Q: What is the target, and where does the binder sit?

A: It is a bacterial protein containing a lipocalin-like domain. The site combines a proline-rich loop with nearby strands, helical segments and other loops. The binder is a nanobody that makes most of its contacts through CDR3.

Q: The target sequence is: MRVLLCALIAIASFAGEGFAQTMTLKDQLIGTWIYVSSTAKRDDGTPVPRPSLQGAVTYTADGRFHFITTSTNAPKYASSDSAKPSPEEAMAVASQSIAYTGTYTVDEGTKTIHVNIETSTFPNLVGAPNQRRIVSAISADEMKFTNPRTPAGVTLEIVWKRAK

The starting nanobody is: EVQLVESGGGTVQPGGSLRLSCEVSGTISGLTIFGWDRQAPGKQRELVATIEINGKTNYADSVKGRFAISRDKDKNTVYLEMNNLKPEDTAVYYCDVYRYHRPNFVPRESWGQGTQVTVSS

Predicted structure:
């Protein structure tokens, strides 16, 4: 039976037309990001100074991630023989580096990257719960994420740029 | 554990100069950033200047061009040279050190007892 065009045609609004015309957060994350900078603030807005760092993070399409940062201040070992560093040299370098890898998922609604750390230079991170990064900004070339506020009341934000 | 002993505070007229010193002793390995904060009565503590162990410096906008931070690693001493002092520079100045266990972790901070700087007008 034909409807007489009683202008009830608001049906044109069926269209679930709101197709995702933008990439998902996961799609935008895939690839390698180079460390640019970080900031840390206390709850009252005062800055906490950050060391000069370098590093990268990679997110793969199959759900794996790889992360490394080091201090640009790290001195070279006195000997090129990797077996010879003193305990003090080794401690100094260890305190100036962190690397870990594992799996990740993305919660698109909260813009949150959840990671499961499988291998780490700080072993206490392996399998640690609640490892997440909240993406506060992302574009083709730049990404920022925030670590959740620590019990000490410090919020950390890291700025990344896409590797070319 | 680290110990911090500040000195060099005092009273000066506007436009005057002071040099603050901070002797750092105890467990020095792992200290990454040295600095000076200040706190005026009734105001929040603010970061004034920092120096990284490689010599890179940073300054609050309010003191750029007037203050200079430096470090003598042989003496484990951090200096703040303050020139062209203004009444708003009146505060207790604290020497700070920052130890990072890992680059992306929250640092452990240590402060000295502070030294008073008064710029009377």
């Amino acid at each position: 039976m034909r409807v007489l065009l009683c202008a009830l045609i608001a049906i044109a609004s069926f269209a679930g037309e709101g197709f995702a015309q933008t990439m998902t957060l996961k799609d935008q994350l895939i690839g390698t990001w180079i460390y640019v900078s970080s900031t840390a603030k206390r709850d009252d807005g005062t800055p906490v100074p950050r060391p000069s760092l370098q590093g990268a993070v990679t997110y793969t399409a199959d759900g794996r991630f790889h992360f490394i940062t080091t201090s640009t201040n790290a001195p070279k070992y006195a000997s090129s023989d990797s077996a010879k560093p003193s305990p003090e040299e080794a401690m100094a370098v260890a305190s100036q580096s962190i690397a870990y890898t594992g799996t990740y998922t993305v919660d698109e609604g909260t813009k949150t990257i959840h990671v499961n750390i499988e291998t780490s230079t700080f072993p206490n991170l392996v399998g640690a719960p609640n490892q997440r990064r909240i993406v506060s900004a992302i574009s083709a070339d730049e990404m920022k994420f925030t670590n959740p506020r620590t019990p000490a009341g410090v919020t950390l934000e890291i700025v990344w740029k896409r590797a070319k | 554990e680290v110990q911090l002993v500040e000195s060099g505070g005092g009273t000066v007229q506007p436009g005057g100069s002071l040099r603050l010193s901070c002797e750092v002793s105890g467990t020095i390995s792992g200290l990454t950033i040295f600095g000076w904060d200040r706190q005026a009565p009734g105001k929040q503590r603010e970061l004034v200047a920092t120096i990284e162990i490689n010599g890179k410096t940073n300054y609050a906008d309010s003191v750029k061009g007037r203050f200079a931070i430096s470090r003598d690693k042989d003496k484990n001493t951090v200096y703040l040279e303050m020139n062209n002092l203004k009444p708003e520079d009146t505060a207790v100045y604290y020497c700070d050190v920052y130890r990072y266990h890992r680059p992306n972790f929250v640092p452990r901070e240590s402060w000295g007892q502070g030294t008073q700087v008064t710029v009377s007008s």

How should I read the results?

A: All structures and binding effects here are computed, not measured. Numbering is sequential along each chain, not an antibody scheme. Each step mutates the best design so far and is compared with it.

Q: What do I to W at position 53, Y to G at position 98 and R to Y at position 102 do?

A: The binder's I53, in CDR2, has no steady contact. In CDR3, Y98 packs on target P49, while R102 lies against target A94 and I98 and hydrogen-bonds to A94's backbone. The trio ranks far lower. No reliable pose emerges, so the blame cannot be assigned.

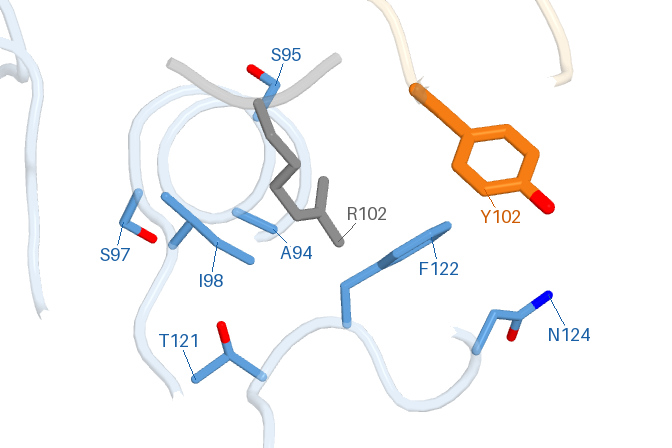
R to Y at position 102, overlaid on the earlier pose near target A94, S95 and I98, with the old side chain gray, the new one orange and the target blue. Here and below, any dashes link polar atoms that lie close in one sampled model; the discussion ignores those that don't recur across predictions.

Q: What about N to R at position 54, P to I at position 103 and P to G at position 107?

A: In CDR2, N54 touches target N73. In CDR3, P107 touches target V48, and P103 rests on target L53 and Q96 through I98, its backbone bonding to R50. The ranking hardly moves. In a shifted pose, R54 bonds to target T72's backbone, I103 meets target I98 and F122, and G107 loses contact. Gains and losses may cancel.

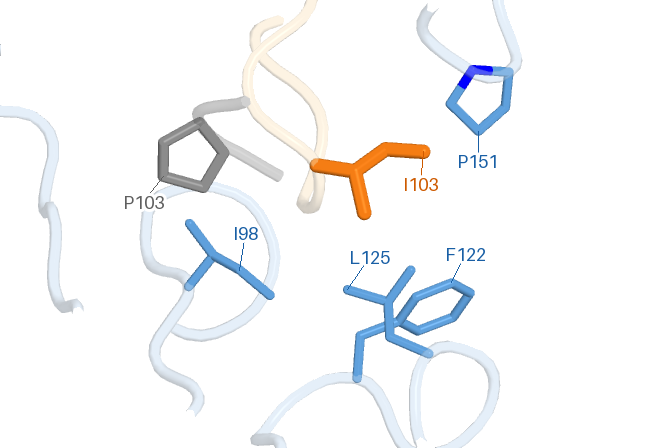
P to I at position 103 near target I98 and F122, with the old binder overlaid on the new pose.

Q: And Y to V at position 98, H to L at position 101 and N to D at position 104?

A: In CDR3, Y98 rests on target P49, H101 grazes target A94 and S95, and N104 hydrogen-bonds to target R50 and T69. The combination is computed to be unfavorable. Its pose is too uncertain to show why.

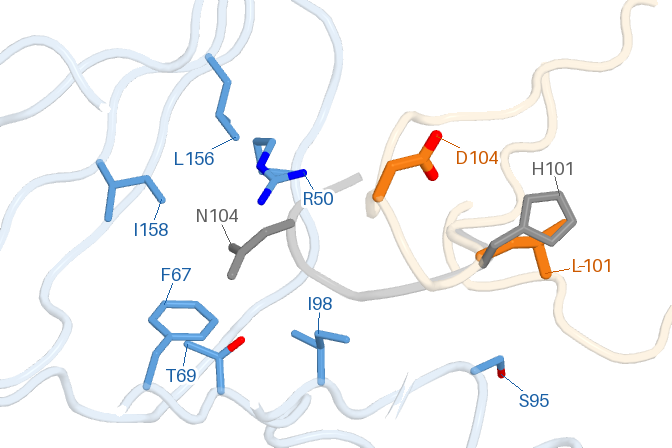
N to D at position 104 and H to L at position 101, overlaid on the earlier pose near target R50, T69 and S95.

Q: What does N to G at position 104 do alone?

A: It removes the amide that bonds to target R50 and T69, and the design ranks lower. G104 only brushes target L156. Binder P103 also loses its bond to R50, and binder F105 leaves target F122, suggesting that the asparagine helps position its neighbors.

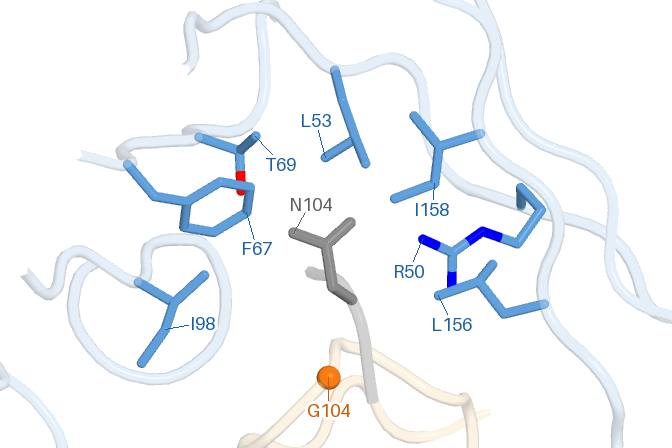
N to G at position 104, near target R50, T69 and L156.

Q: And N to I at position 104?

A: A branched hydrocarbon replaces the same hydrogen-bonding amide. This is predicted to destabilize the complex. I104 scarcely reaches target R149, and the binder's contacts from F105 to target F122 and V106 to target T150 disappear. In this pose, bulk apparently cannot replace the polar bonds.

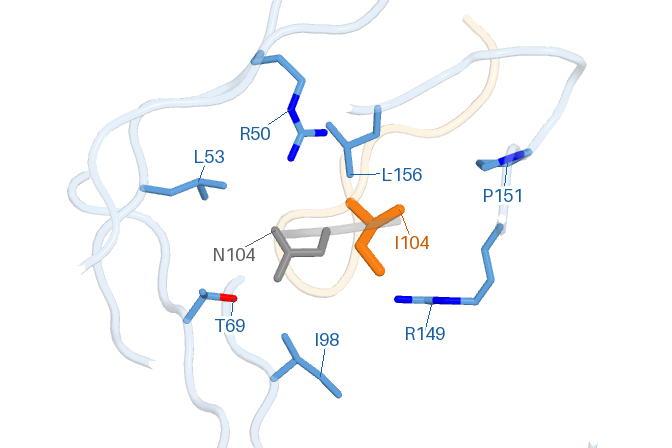
N to I at position 104, near target R50, T69 and R149.

Q: How do E to K at position 52, N to Q at position 54 and V to I at position 106 fare?

A: In CDR2, E52 packs on target P51 and hydrogen-bonds to S52 and N73, while N54 touches target N73. In CDR3, V106 contacts target T150 and V154. The variant ranks much lower, with no dependable pose. Lysine cannot accept hydrogen bonds as glutamate does, which may contribute, but its effect is not isolated.

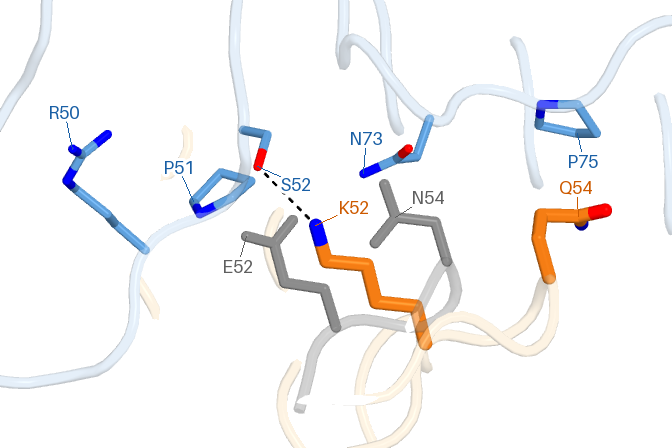
E to K at position 52 and N to Q at position 54, near target P51, S52 and N73.

Q: What about E to Y at position 52 alone?

A: The glutamate bonds to target N73 and to both the backbone and side chain of target S52. Replacing it is computed to be unfavorable. Y52 bonds to target R50's backbone and touches N73, but binder I33 loses target R50 and P51, and binder K56 loses S52. The ring probably fits this polar spot less well than a carboxylate.

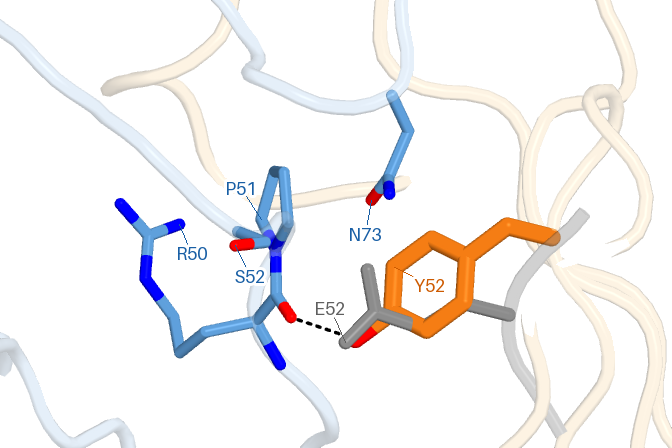
E to Y at position 52, near target R50, S52 and N73.

Q: What follows from T to P at position 32, I to E at position 33 and R to N at position 102?

A: In CDR1, T32 skims target P51 and I33 covers target P49 through P51. In CDR3, R102 contacts target A94 and I98. The set is predicted to destabilize the complex greatly, and no pose is trustworthy. Putting a charge against prolines is one possible cause.

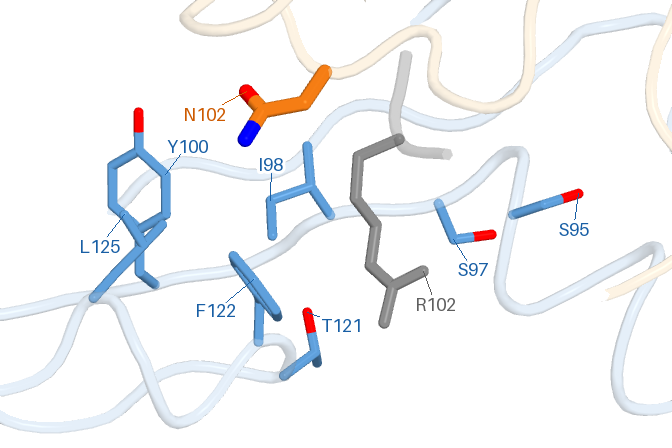
R to N at position 102, near target S95, S97 and I98.

Q: And Y to N at position 100, P to A at position 103 and F to I at position 105?

A: In CDR3, Y100 bonds to target P49's backbone and packs on P51. P103 sits against target L53 and Q96 through I98, and F105 against target F122 and L125. This design ranks far lower. Without a credible pose, I can only suspect that removing three rings costs too much packing.

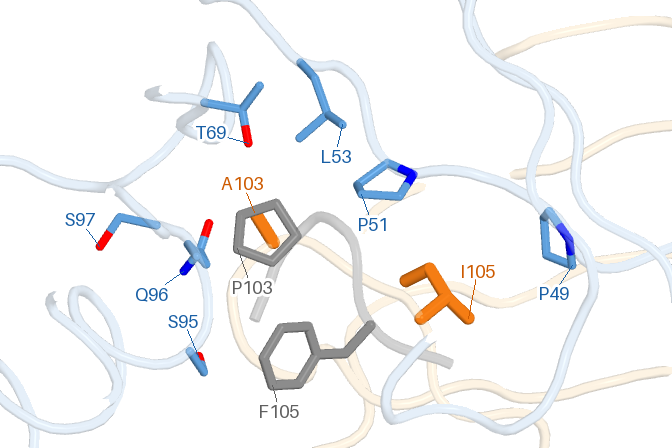
P to A at position 103 and F to I at position 105, near target L53, Q96 and S97.

Q: What does P to L at position 103 do?

A: The proline lies on target L53 and Q96 through I98, with a backbone bond to R50. The mutation is computed to be roughly neutral. L103 keeps those contacts, reaches target T69 and T70, and adds a backbone bond to S95. However, binder N104 loses both hydrogen bonds, perhaps offsetting the gain.

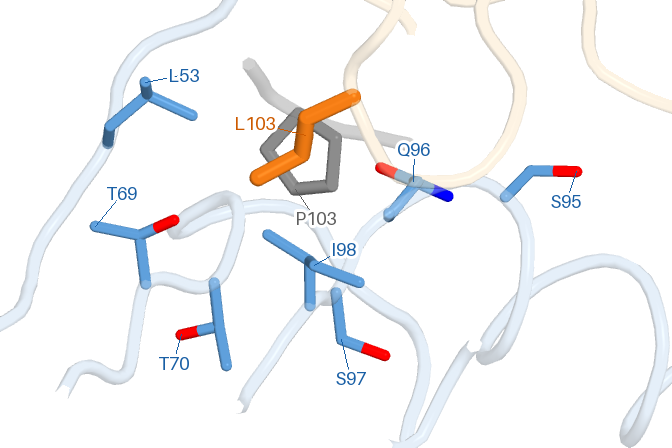
P to L at position 103, near target L53, T69 and I98.

Q: What about H to V at position 101, R to A at position 102 and V to E at position 106?

A: In CDR3, H101 grazes target A94 and S95, R102 contacts target A94 and I98, and V106 touches target T150 and V154. Together the mutations are predicted to stabilize the complex greatly, and all three are carried forward.

The pose shifts. V101 packs on target S95, A102 bonds backbone to backbone with S95, and E106 touches target T150. The binder's Y100 gains a backbone bond to target Q96, P103 meets target F122, and F105 takes over the bond to target R50. Smaller side chains may let CDR3 settle against the target's helix, though no single mutation can be credited.

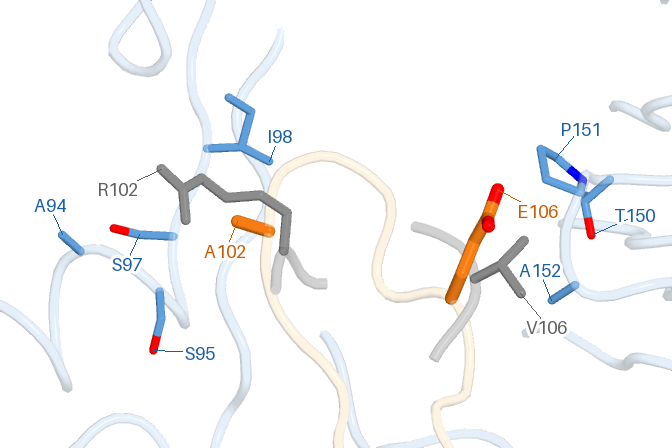
R to A at position 102 and V to E at position 106, near target S95 and T150.

Q: From that design, what does F to Y at position 105 do?

A: F105 now lies on target L53 and Q96, its backbone bonded to R50. Adding a hydroxyl leaves the ranking about the same. Y105 keeps these contacts and adds target I98, so either ring seems to fit. Phenylalanine stays.

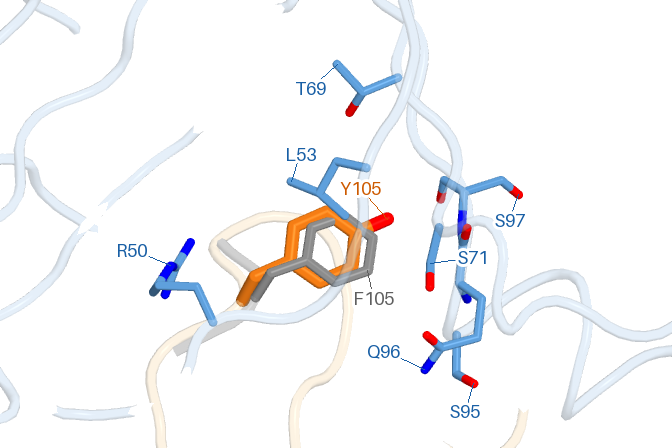
F to Y at position 105, near target R50, L53 and Q96.

Q: And V to S at position 101?

A: The valine packs on target S95. With serine the design ranks higher and becomes the best design so far. S101 only lightly touches target S95 and Q96, so contacts do not explain the gain. A small polar group may simply suit these polar neighbors.

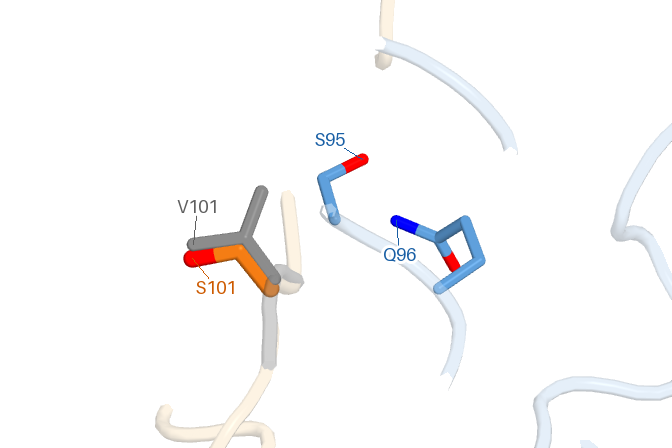
V to S at position 101, near target S95 and Q96.

Q: What of N to D at position 54, F to I at position 105 and E to T at position 109?

A: In CDR2, N54 now bonds to target S52. In CDR3, F105 contacts target R50, L53 and Q96, and E109 forms a salt bridge with target R42. The set is computed to be strongly unfavorable. I105 keeps the old contacts, but D54 trades its bond for packing on target N73, T109 has no steady partner, and binder Y100 loses its bond to Q96. The lost polar links are plausible causes, though inseparable here.

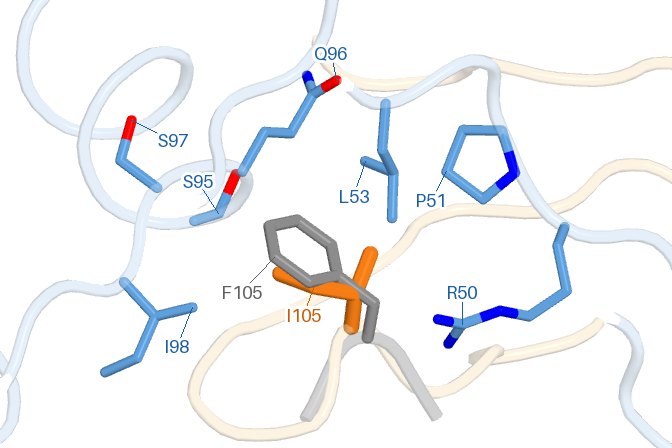
F to I at position 105, near target R50, L53 and Q96.

Q: And Y to S at position 98?

A: This CDR3 tyrosine packs on target P49. The serine variant ranks far lower. S98 makes no steady contact, and new ones from binder I33 and N54 do not compensate. Aromatic rings pack well on proline, and serine is probably too short to reach it.

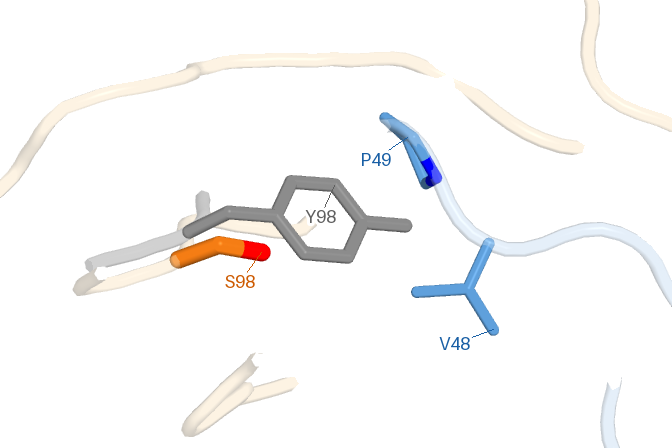
Y to S at position 98, near target V48 and P49.

Q: Which design comes out best overall?

A: The one with H to S at position 101, R to A at position 102 and V to E at position 106. It ranks far above the start, with a confidently predicted interface.

Its sequence is: EVQLVESGGGTVQPGGSLRLSCEVSGTISGLTIFGWDRQAPGKQRELVATIEINGKTNYADSVKGRFAISRDKDKNTVYLEMNNLKPEDTAVYYCDVYRYSAPNFEPRESWGQGTQVTVSS

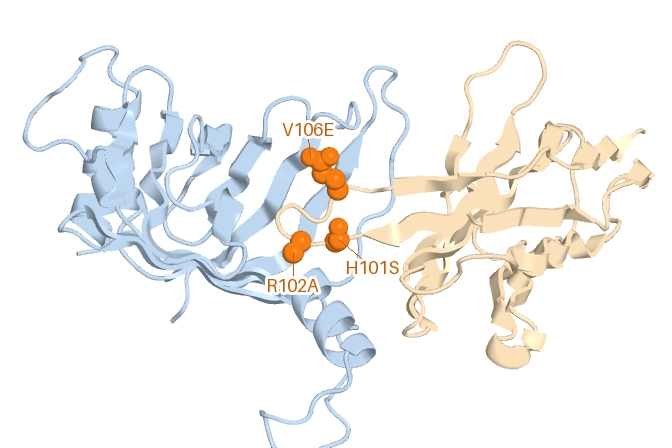
The whole final complex, with the target pale blue, the binder pale orange and side chains that differ from the start as orange spheres.

Q: So what does this target want from a binder?

A: The predictions favor covering the target's P49 to P51 loop with the binder's aromatic Y98 and Y100 and hydrophobic I33. They favor polar partners for target S52 and N73, especially binder E52, and retain binder E109 opposite target R42.

Beside target S95, they favor small residues: serine at binder position 101 and alanine at 102, the latter supported only in combination with other mutations, including E106. The best design sets binder P103 against target I98, F122 and L125, and phenylalanine at 105 against target L53 and Q96, where tyrosine does about as well.

They argue against shrinking binder Y98, putting tyrosine at 52 and, at least in the starting pose, replacing N104 with glycine or isoleucine. Extra contacts alone do not reliably raise a design's rank.